Biochemist: The target is the chromosomal replication initiator DnaA C-terminal domain-containing protein from Alistipes indistinctus.

Its sequence is: MQKIVERYAAACGFSLEEIIGSSRRSDLSIVRQLIWKRLRDRHASCVELTRLFNRRSHSVIVHGIQRAEGLLEIGDRKALGYQKRMDDV

The starting nanobody, numbered sequentially rather than by an antibody scheme, is: QVQLVESGGGLVQPGGSLRLSCAASRSDISSRSLGWYRQAPGKERESVASHLISGFTWYADSVKGRFTISRDNAKNTVYLQMNSLKPEDTAVYYCTTWDSDEGEDSWGQGTQVTVSS

This is the structural model for those sequences.
Amino acid sequence: MQKIVERYAAACGFSLEEIIGSSRRSDLSIVRQLIWKRLRDRHASCVELTRLFNRRSHSVIVHGIQRAEGLLEIGDRKALGYQKRMDDV
Amino acid sequence: QVQLVESGGGLVQPGGSLRLSCAASRSDISSRSLGWYRQAPGKERESVASHLISGFTWYADSVKGRFTISRDNAKNTVYLQMNSLKPEDTAVYYCTTWDSDEGEDSWGQGTQVTVSS
């Protein structure tokens, strides 16, 4: 799972260290949440995601996925752009 | 930090309805995402419904079409309307609020919902 997260992060212009970290600056939060949704849609468990991204609880992952779903549903330009980059991975 | 108190739980027959309320205090919910979770005995806590600050609503597949989340910012309150209740909906229901970008979340103490004949 870590290798694919690194590839998704790189496609969006971030290092693995940046994307698994806790910084909420720039588009890190949005890209991180889009990666969570993509992996969850491909059957990654919230336990695995919580562990890899060093989060305090599964609810952080759940809420992030819900936010990503909402952004994609309304056609948010940033979210769609990053999702397209990850499609090329 | 926002304080949350759930109410409206109880015993109801299959097919019945309940409306859960979650009163917030010490802070305004108008700028927060809101949600309901539930935990049945021996199971992991699961997200049931969310009302994001953007206006997007999300529902678990198991409750879609039966449950409706809503907010009343003037009353600083969030609701869960639960219709067509089933025994598998039996759980403690928790209200929560959070910031949309991984901020701190707040949780209520829970209210018991029991669906049984």

Structural biologist: All the structures and binding effects we discuss are computed, not measured.

Biochemist: The first trial puts Trp98→Thr + Asp101→Asn + Gly103→Tyr into the binder's CDR3. What happens?

Structural biologist: Predicted affinity decreases sharply. In the starting design, Trp98 rests against target His63, while Asp101 and Gly103 only graze the surface. Threonine probably cannot replace that broad ring contact, but the variant has no reliable modelled placement, and the three effects cannot be separated. The starting sequence remains the working design.

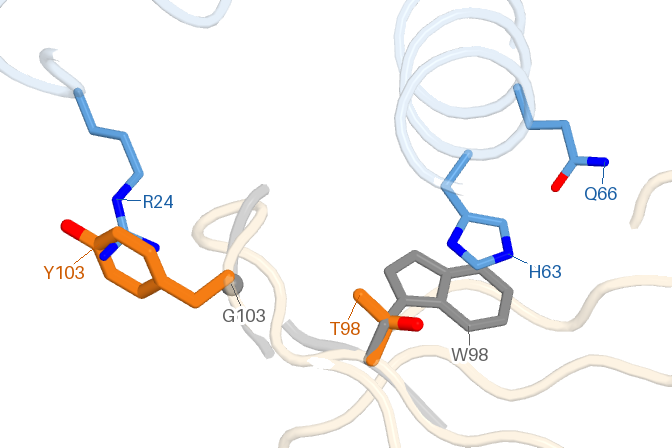
Gly103→Tyr and Trp98→Thr are overlaid on the earlier pose, with old side chains gray, new ones orange, and target Arg24, His63 and Gln66 blue. These views use one predicted model apiece and draw its polar contacts as dashes; the description keeps to bonds found in a majority of the models.

Biochemist: What about Trp98→His alone?

Structural biologist: It is predicted to weaken binding greatly. Histidine is aromatic too, but smaller and more polar, and no convincing complex emerges. I infer that target His63 needs the larger face that tryptophan offers.

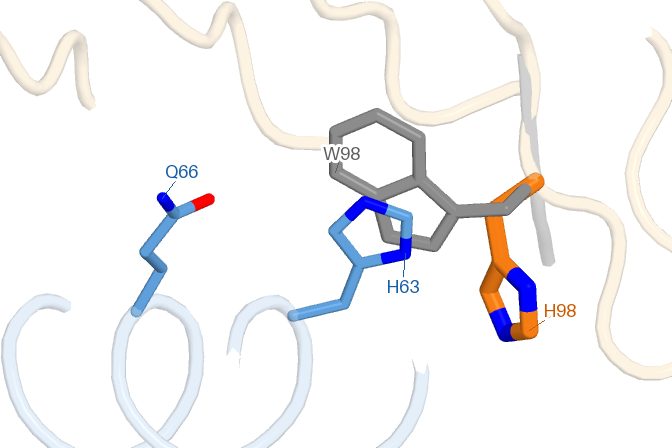
Trp98→His is overlaid on the earlier pose beside target His63 and Gln66.

Biochemist: Moving to CDR2, how does Phe56→Ser fare?

Structural biologist: The predicted effect is strongly negative. Phe56 lies along a target helix, over Glu69, Gly70 and Glu73. Glycine has no side chain, so it leaves room for a ring to approach the helix closely. The variant's placement is uncertain, but serine would presumably leave that patch uncovered.

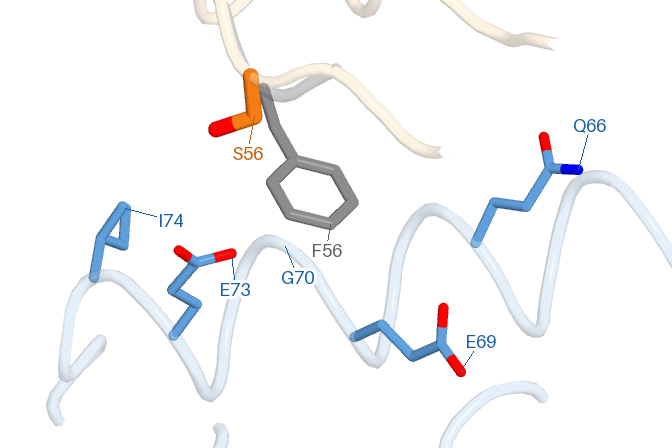
Phe56→Ser is superimposed on the earlier pose near target Glu69, Gly70 and Glu73.

Biochemist: And Ser50→Val + Glu102→Gln + Gly103→Ser?

Structural biologist: That variant is far less likely to bind, by the model, and its orientation is unresolved. Ser50 in CDR2 normally hydrogen-bonds to target Gln66, which valine's side chain cannot do. Glu102 leans against target Arg24, and glutamine removes its charge. Either could matter, as could losing the flexibility of Gly103.

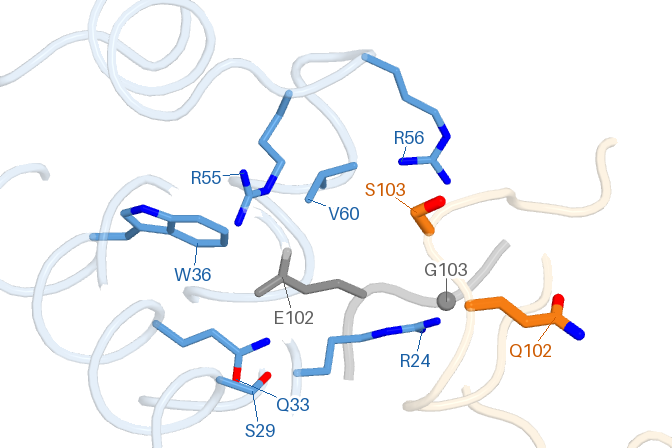
Glu102→Gln and Gly103→Ser are laid onto the earlier pose near target Arg24, Arg56 and Val60.

Biochemist: What does Ser50→Asp + Leu52→Phe + Gly103→Asn do?

Structural biologist: It is computed to be highly unfavorable. Aspartate puts a charge where serine bonds to target Gln66, and phenylalanine adds bulk where CDR2's Leu52 just brushes target Gln66 and Arg67. Crowding or a poorly accommodated charge is plausible, though there is no dependable structure to check.

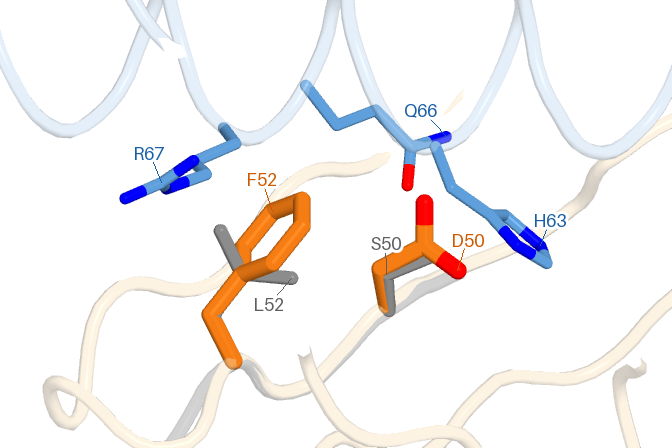
Leu52→Phe and Ser50→Asp are overlaid on the earlier pose with target His63, Gln66 and Arg67.

Biochemist: How about Trp58→Asp + Asp105→Glu?

Structural biologist: Predicted affinity decreases steeply, with no clear binding arrangement. Trp58 in CDR2 covers target Gln66 and hydrogen-bonds to Glu69. Aspartate removes the ring and its hydrogen-bond donor, and may repel that glutamate. Lengthening Asp105 in CDR3 could also disturb its hydrogen bond to target Ser59.

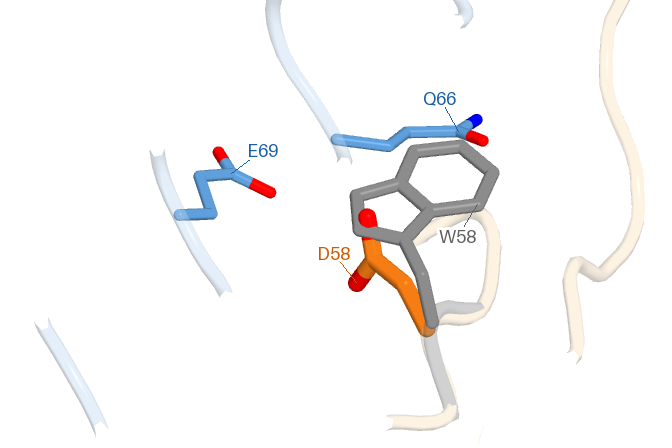
Trp58→Asp is superimposed on the earlier pose beside target Gln66 and Glu69.

Biochemist: What comes of Leu52→Gln + Glu102→Gly + Gly103→Tyr?

Structural biologist: The combination is predicted to strengthen binding, and it becomes the working design. Where leucine made little contact, Gln52 hydrogen-bonds to the backbone of target Gln66 and lies against Arg67. Gly102 gives up glutamate's contact with target Arg24, but its backbone bonds to His63. Tyr103 spreads over target Arg24, Arg56 and Val60.

Elsewhere in CDR3, Asp99 gains a salt bridge to target Arg24, Ser100 meets target Arg67, and Asp101 bonds to target Ser29, while Asp105 loses its bond to target Ser59. This suggests that the loop settles differently, with no single substitution clearly responsible. Tyr103 also appears in the first trial, so its company evidently matters.

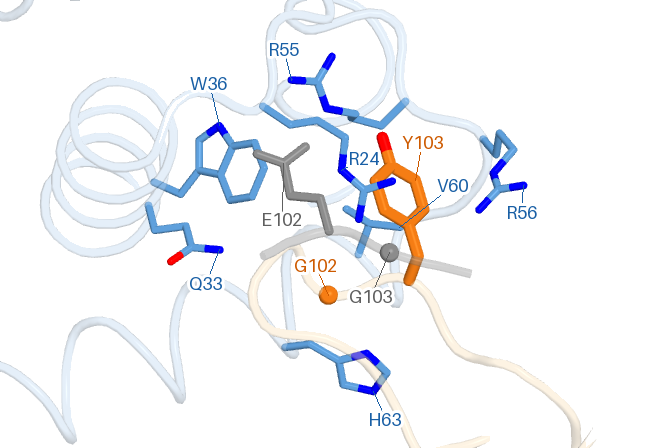
Glu102→Gly and Gly103→Tyr are shown with target Arg24, Arg56, Val60 and His63.

Biochemist: On that background, what about Phe56→Ser + Trp58→Ala + Ser100→Arg?

Structural biologist: The predicted effect is very negative, and the binder cannot be placed with confidence. Both CDR2 rings covering the target helix from Gln66 to Glu73 are gone. Ser100, which touches target Arg67 and bonds through its backbone to Gln33, becomes a positive residue that could repel that arginine.

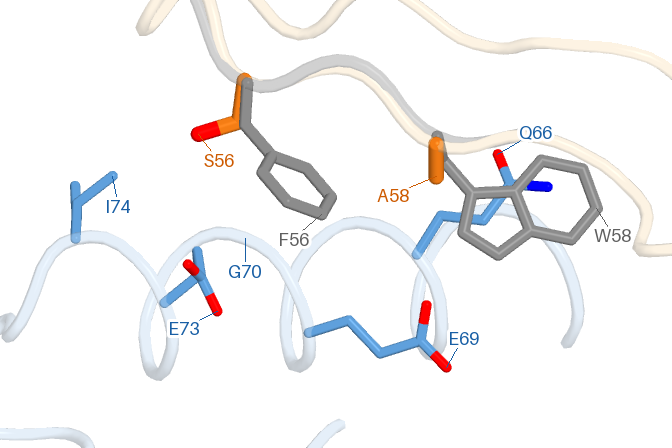
Phe56→Ser and Trp58→Ala are laid onto the earlier pose along target Gln66, Glu69, Gly70 and Glu73.

Biochemist: And Phe56→Thr + Gly102→Ile + Glu104→Asp?

Structural biologist: By the model, this is much less likely to bind. Threonine lacks the ring of Phe56, isoleucine may restrict the backbone that bonds to target His63, and aspartate shortens Glu104, which bonds to target Ser59 and touches His63. Without a trustworthy complex, all three remain suspects.

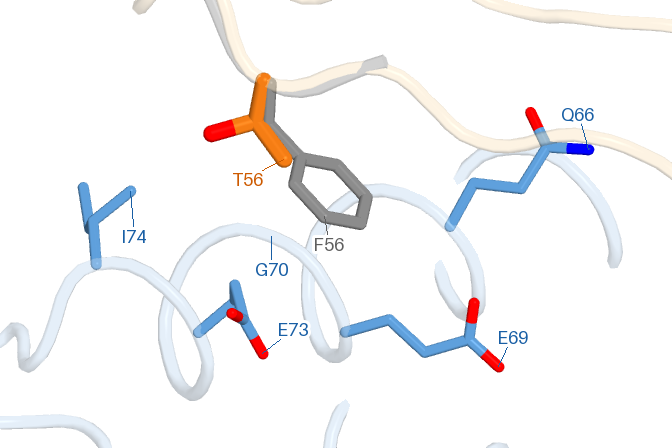
Phe56→Thr is overlaid on the earlier pose near target Glu69, Gly70 and Glu73.

Biochemist: How does Gln52→Leu + Asp101→Ser + Tyr103→Phe turn out?

Structural biologist: It is predicted to weaken binding substantially, leaving the geometry uncertain. Leucine cannot make the side-chain hydrogen bond from Gln52 to the target backbone. Asp101 has a salt bridge to target Arg24 and a hydrogen bond to Ser29, and serine lacks its charge and reach. Phe103 keeps a ring but drops the hydroxyl, whose own contribution is unknown.

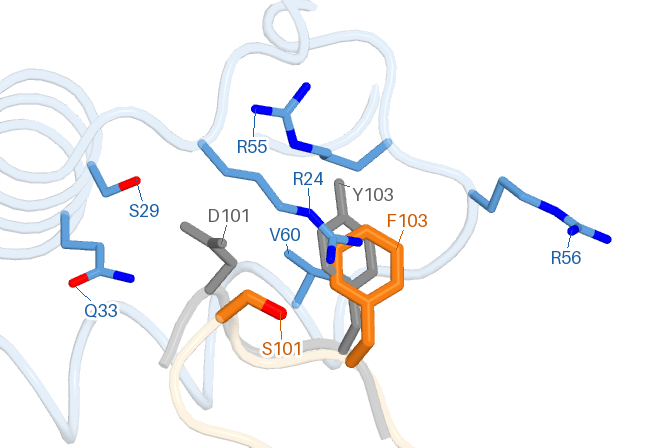
Asp101→Ser and Tyr103→Phe appear with target Arg24, Ser29, Arg56 and Val60.

Biochemist: What happens with Ser100→Asn by itself?

Structural biologist: Predicted affinity increases, so Asn100 joins the working design. It keeps the backbone bond to target Gln33 and the contact with Arg67, and adds a hydrogen bond to that arginine. A neutral amide reaches farther than serine and can accept a bond from arginine, which probably explains the gain.

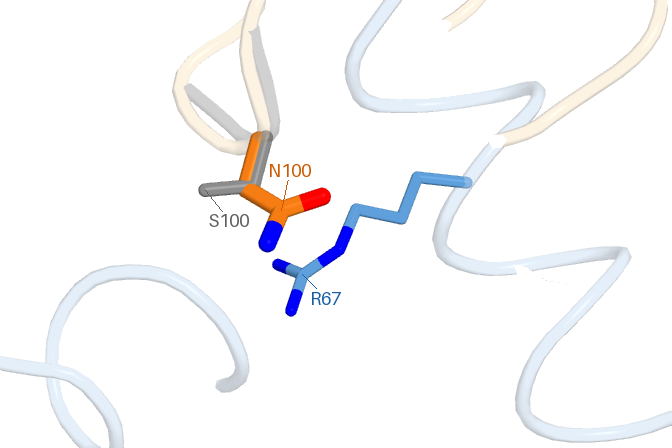
Ser100→Asn is shown beside target Arg67.

Biochemist: And Asp99→Ser + Asn100→Tyr?

Structural biologist: The pair is computed to be favorable, and both are carried forward. Ser99 gives up the salt bridge and hardly reaches target Arg24. Tyr100 loses asparagine's hydrogen bond to target Arg67, but lies against Ser29 and Arg67, bonds to the backbone of Arg24, and retains the backbone bond to Gln33.

Nearby, the backbones of Gly102 and Tyr103 now bond to target Arg56, and Glu104 forms a salt bridge with target Arg24. Gly102 releases target His63, and Asp101 loses its packing against target Arg24 and its bond to Ser29. The new network seems to outweigh those losses, though I cannot divide the credit.

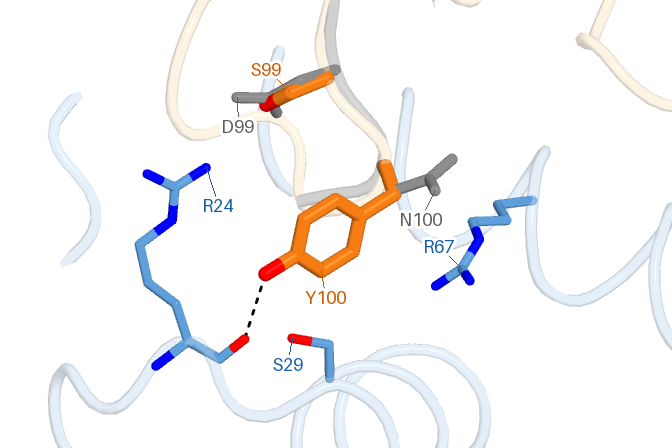
Asn100→Tyr and Asp99→Ser appear with target Arg24, Ser29 and Arg67.

Biochemist: What does Tyr100→Leu do from there?

Structural biologist: The predicted effect is negative, so tyrosine stays. Leucine preserves the backbone bond to target Gln33 and the contact with Arg67, but loses the Ser29 contact and the bond to Arg24's backbone. Hydrophobic bulk apparently does only part of the job of a long ring tipped with a hydroxyl.

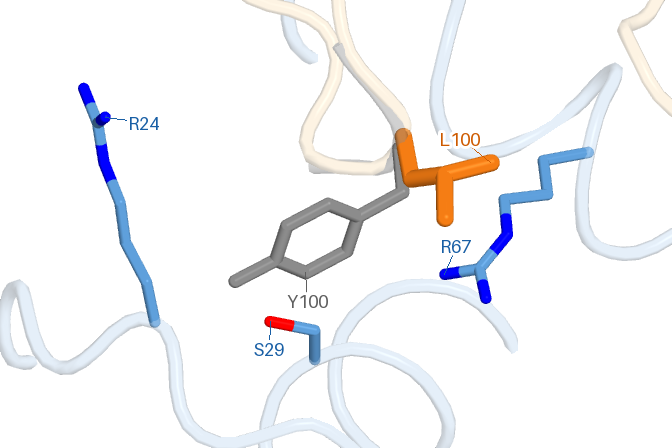
Tyr100→Leu is shown among target Arg24, Ser29 and Arg67.

Biochemist: How about Tyr103→Lys?

Structural biologist: Predicted affinity decreases greatly, and no reliable arrangement is found. Tyr103 rests against target Arg24 while its backbone bonds to Arg56. Lysine removes the ring and would bring a positive charge near both arginines, so lost packing and repulsion are likely causes.

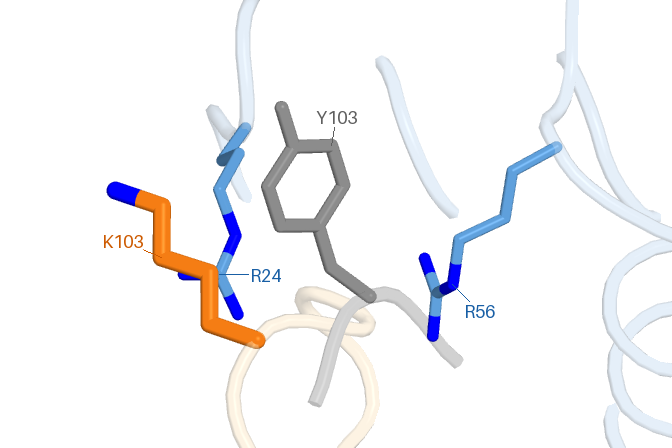
Tyr103→Lys is superimposed on the earlier pose near target Arg24 and Arg56.

Biochemist: What is the result of Gln52→Leu + Tyr100→Arg + Tyr103→Phe?

Structural biologist: It is computed to be strongly unfavorable. The placement is doubtful, so I reason from the old contacts. Leu52 forfeits the bond to target Gln66's backbone, and Arg100 replaces a well-connected ring with a positive charge beside target Arg67. Phe103 again comes with other substitutions, so it cannot be judged alone.

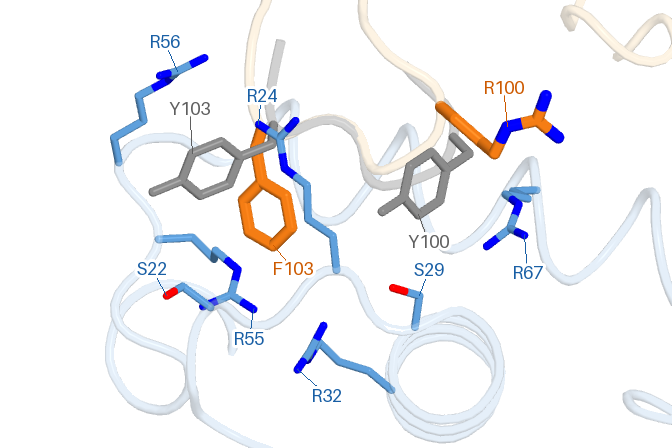
Tyr103→Phe and Tyr100→Arg appear with target Arg24, Ser29, Arg56 and Arg67.

Biochemist: And Phe56→Tyr + Tyr100→Arg?

Structural biologist: This pair is predicted to weaken binding greatly. Tyr56 covers target Glu69, Gly70 and Glu73 just as phenylalanine does. Arg100 still touches target Arg67, but brings like charges together and loses tyrosine's hydrogen bonds and Ser29 contact. Gln52 also loses its contact with target Arg67, and Gly102 its bond to target Arg56. That points toward Arg100, without clearing Tyr56.

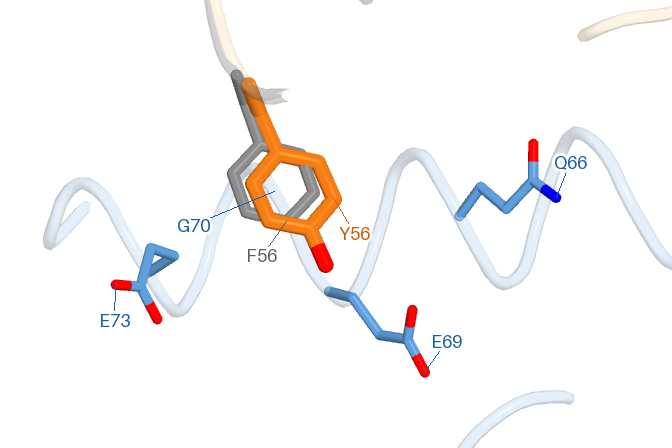
Phe56→Tyr is shown against target Gln66, Glu69, Gly70 and Glu73.

Biochemist: Which design comes out best overall?

Structural biologist: The working design carrying Leu52→Gln + Asp99→Ser + Ser100→Tyr + Glu102→Gly + Gly103→Tyr relative to the start. By the model, it is far more likely to bind than the starting nanobody, and its interface is confidently predicted.

Its sequence is: QVQLVESGGGLVQPGGSLRLSCAASRSDISSRSLGWYRQAPGKERESVASHQISGFTWYADSVKGRFTISRDNAKNTVYLQMNSLKPEDTAVYYCTTWSYDGYEDSWGQGTQVTVSS

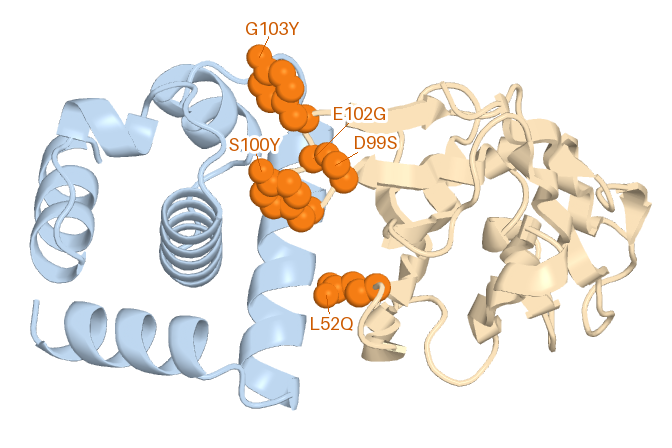
The final complex shows the target in pale blue and the binder in pale orange, with side chains that differ from the start as orange spheres.

Biochemist: So what does this target want from a binder?

Structural biologist: Along the target helix from His63 to Glu73, the predictions favor large aromatic side chains: binder Trp98 against His63, Trp58 against Gln66 and Glu69, and Phe56 over Gly70. Single substitutions support this at 56 and 98. Neutral hydrogen-bonding groups accompany the rings, with framework Tyr37 meeting target His63, and binder Ser47, Ser50 and Gln52 meeting target Gln66.

Around target Arg24, Arg56 and Arg67, they favor a CDR3 with tyrosines at 100 and 103, glycine at 102, and acidic partners: binder Asp101 and Glu104 for Arg24, and Asp105 for Arg56. Not every salt bridge appears essential, since the one from binder Asp99 disappears in a favorable trial.

They argue against shrinking the aromatic residues or putting positive charges at binder positions 100 and 103. Less certainly, because those substitutions come in combinations, they also disfavor hydrophobic replacements for the polar side chains at 50 and 52.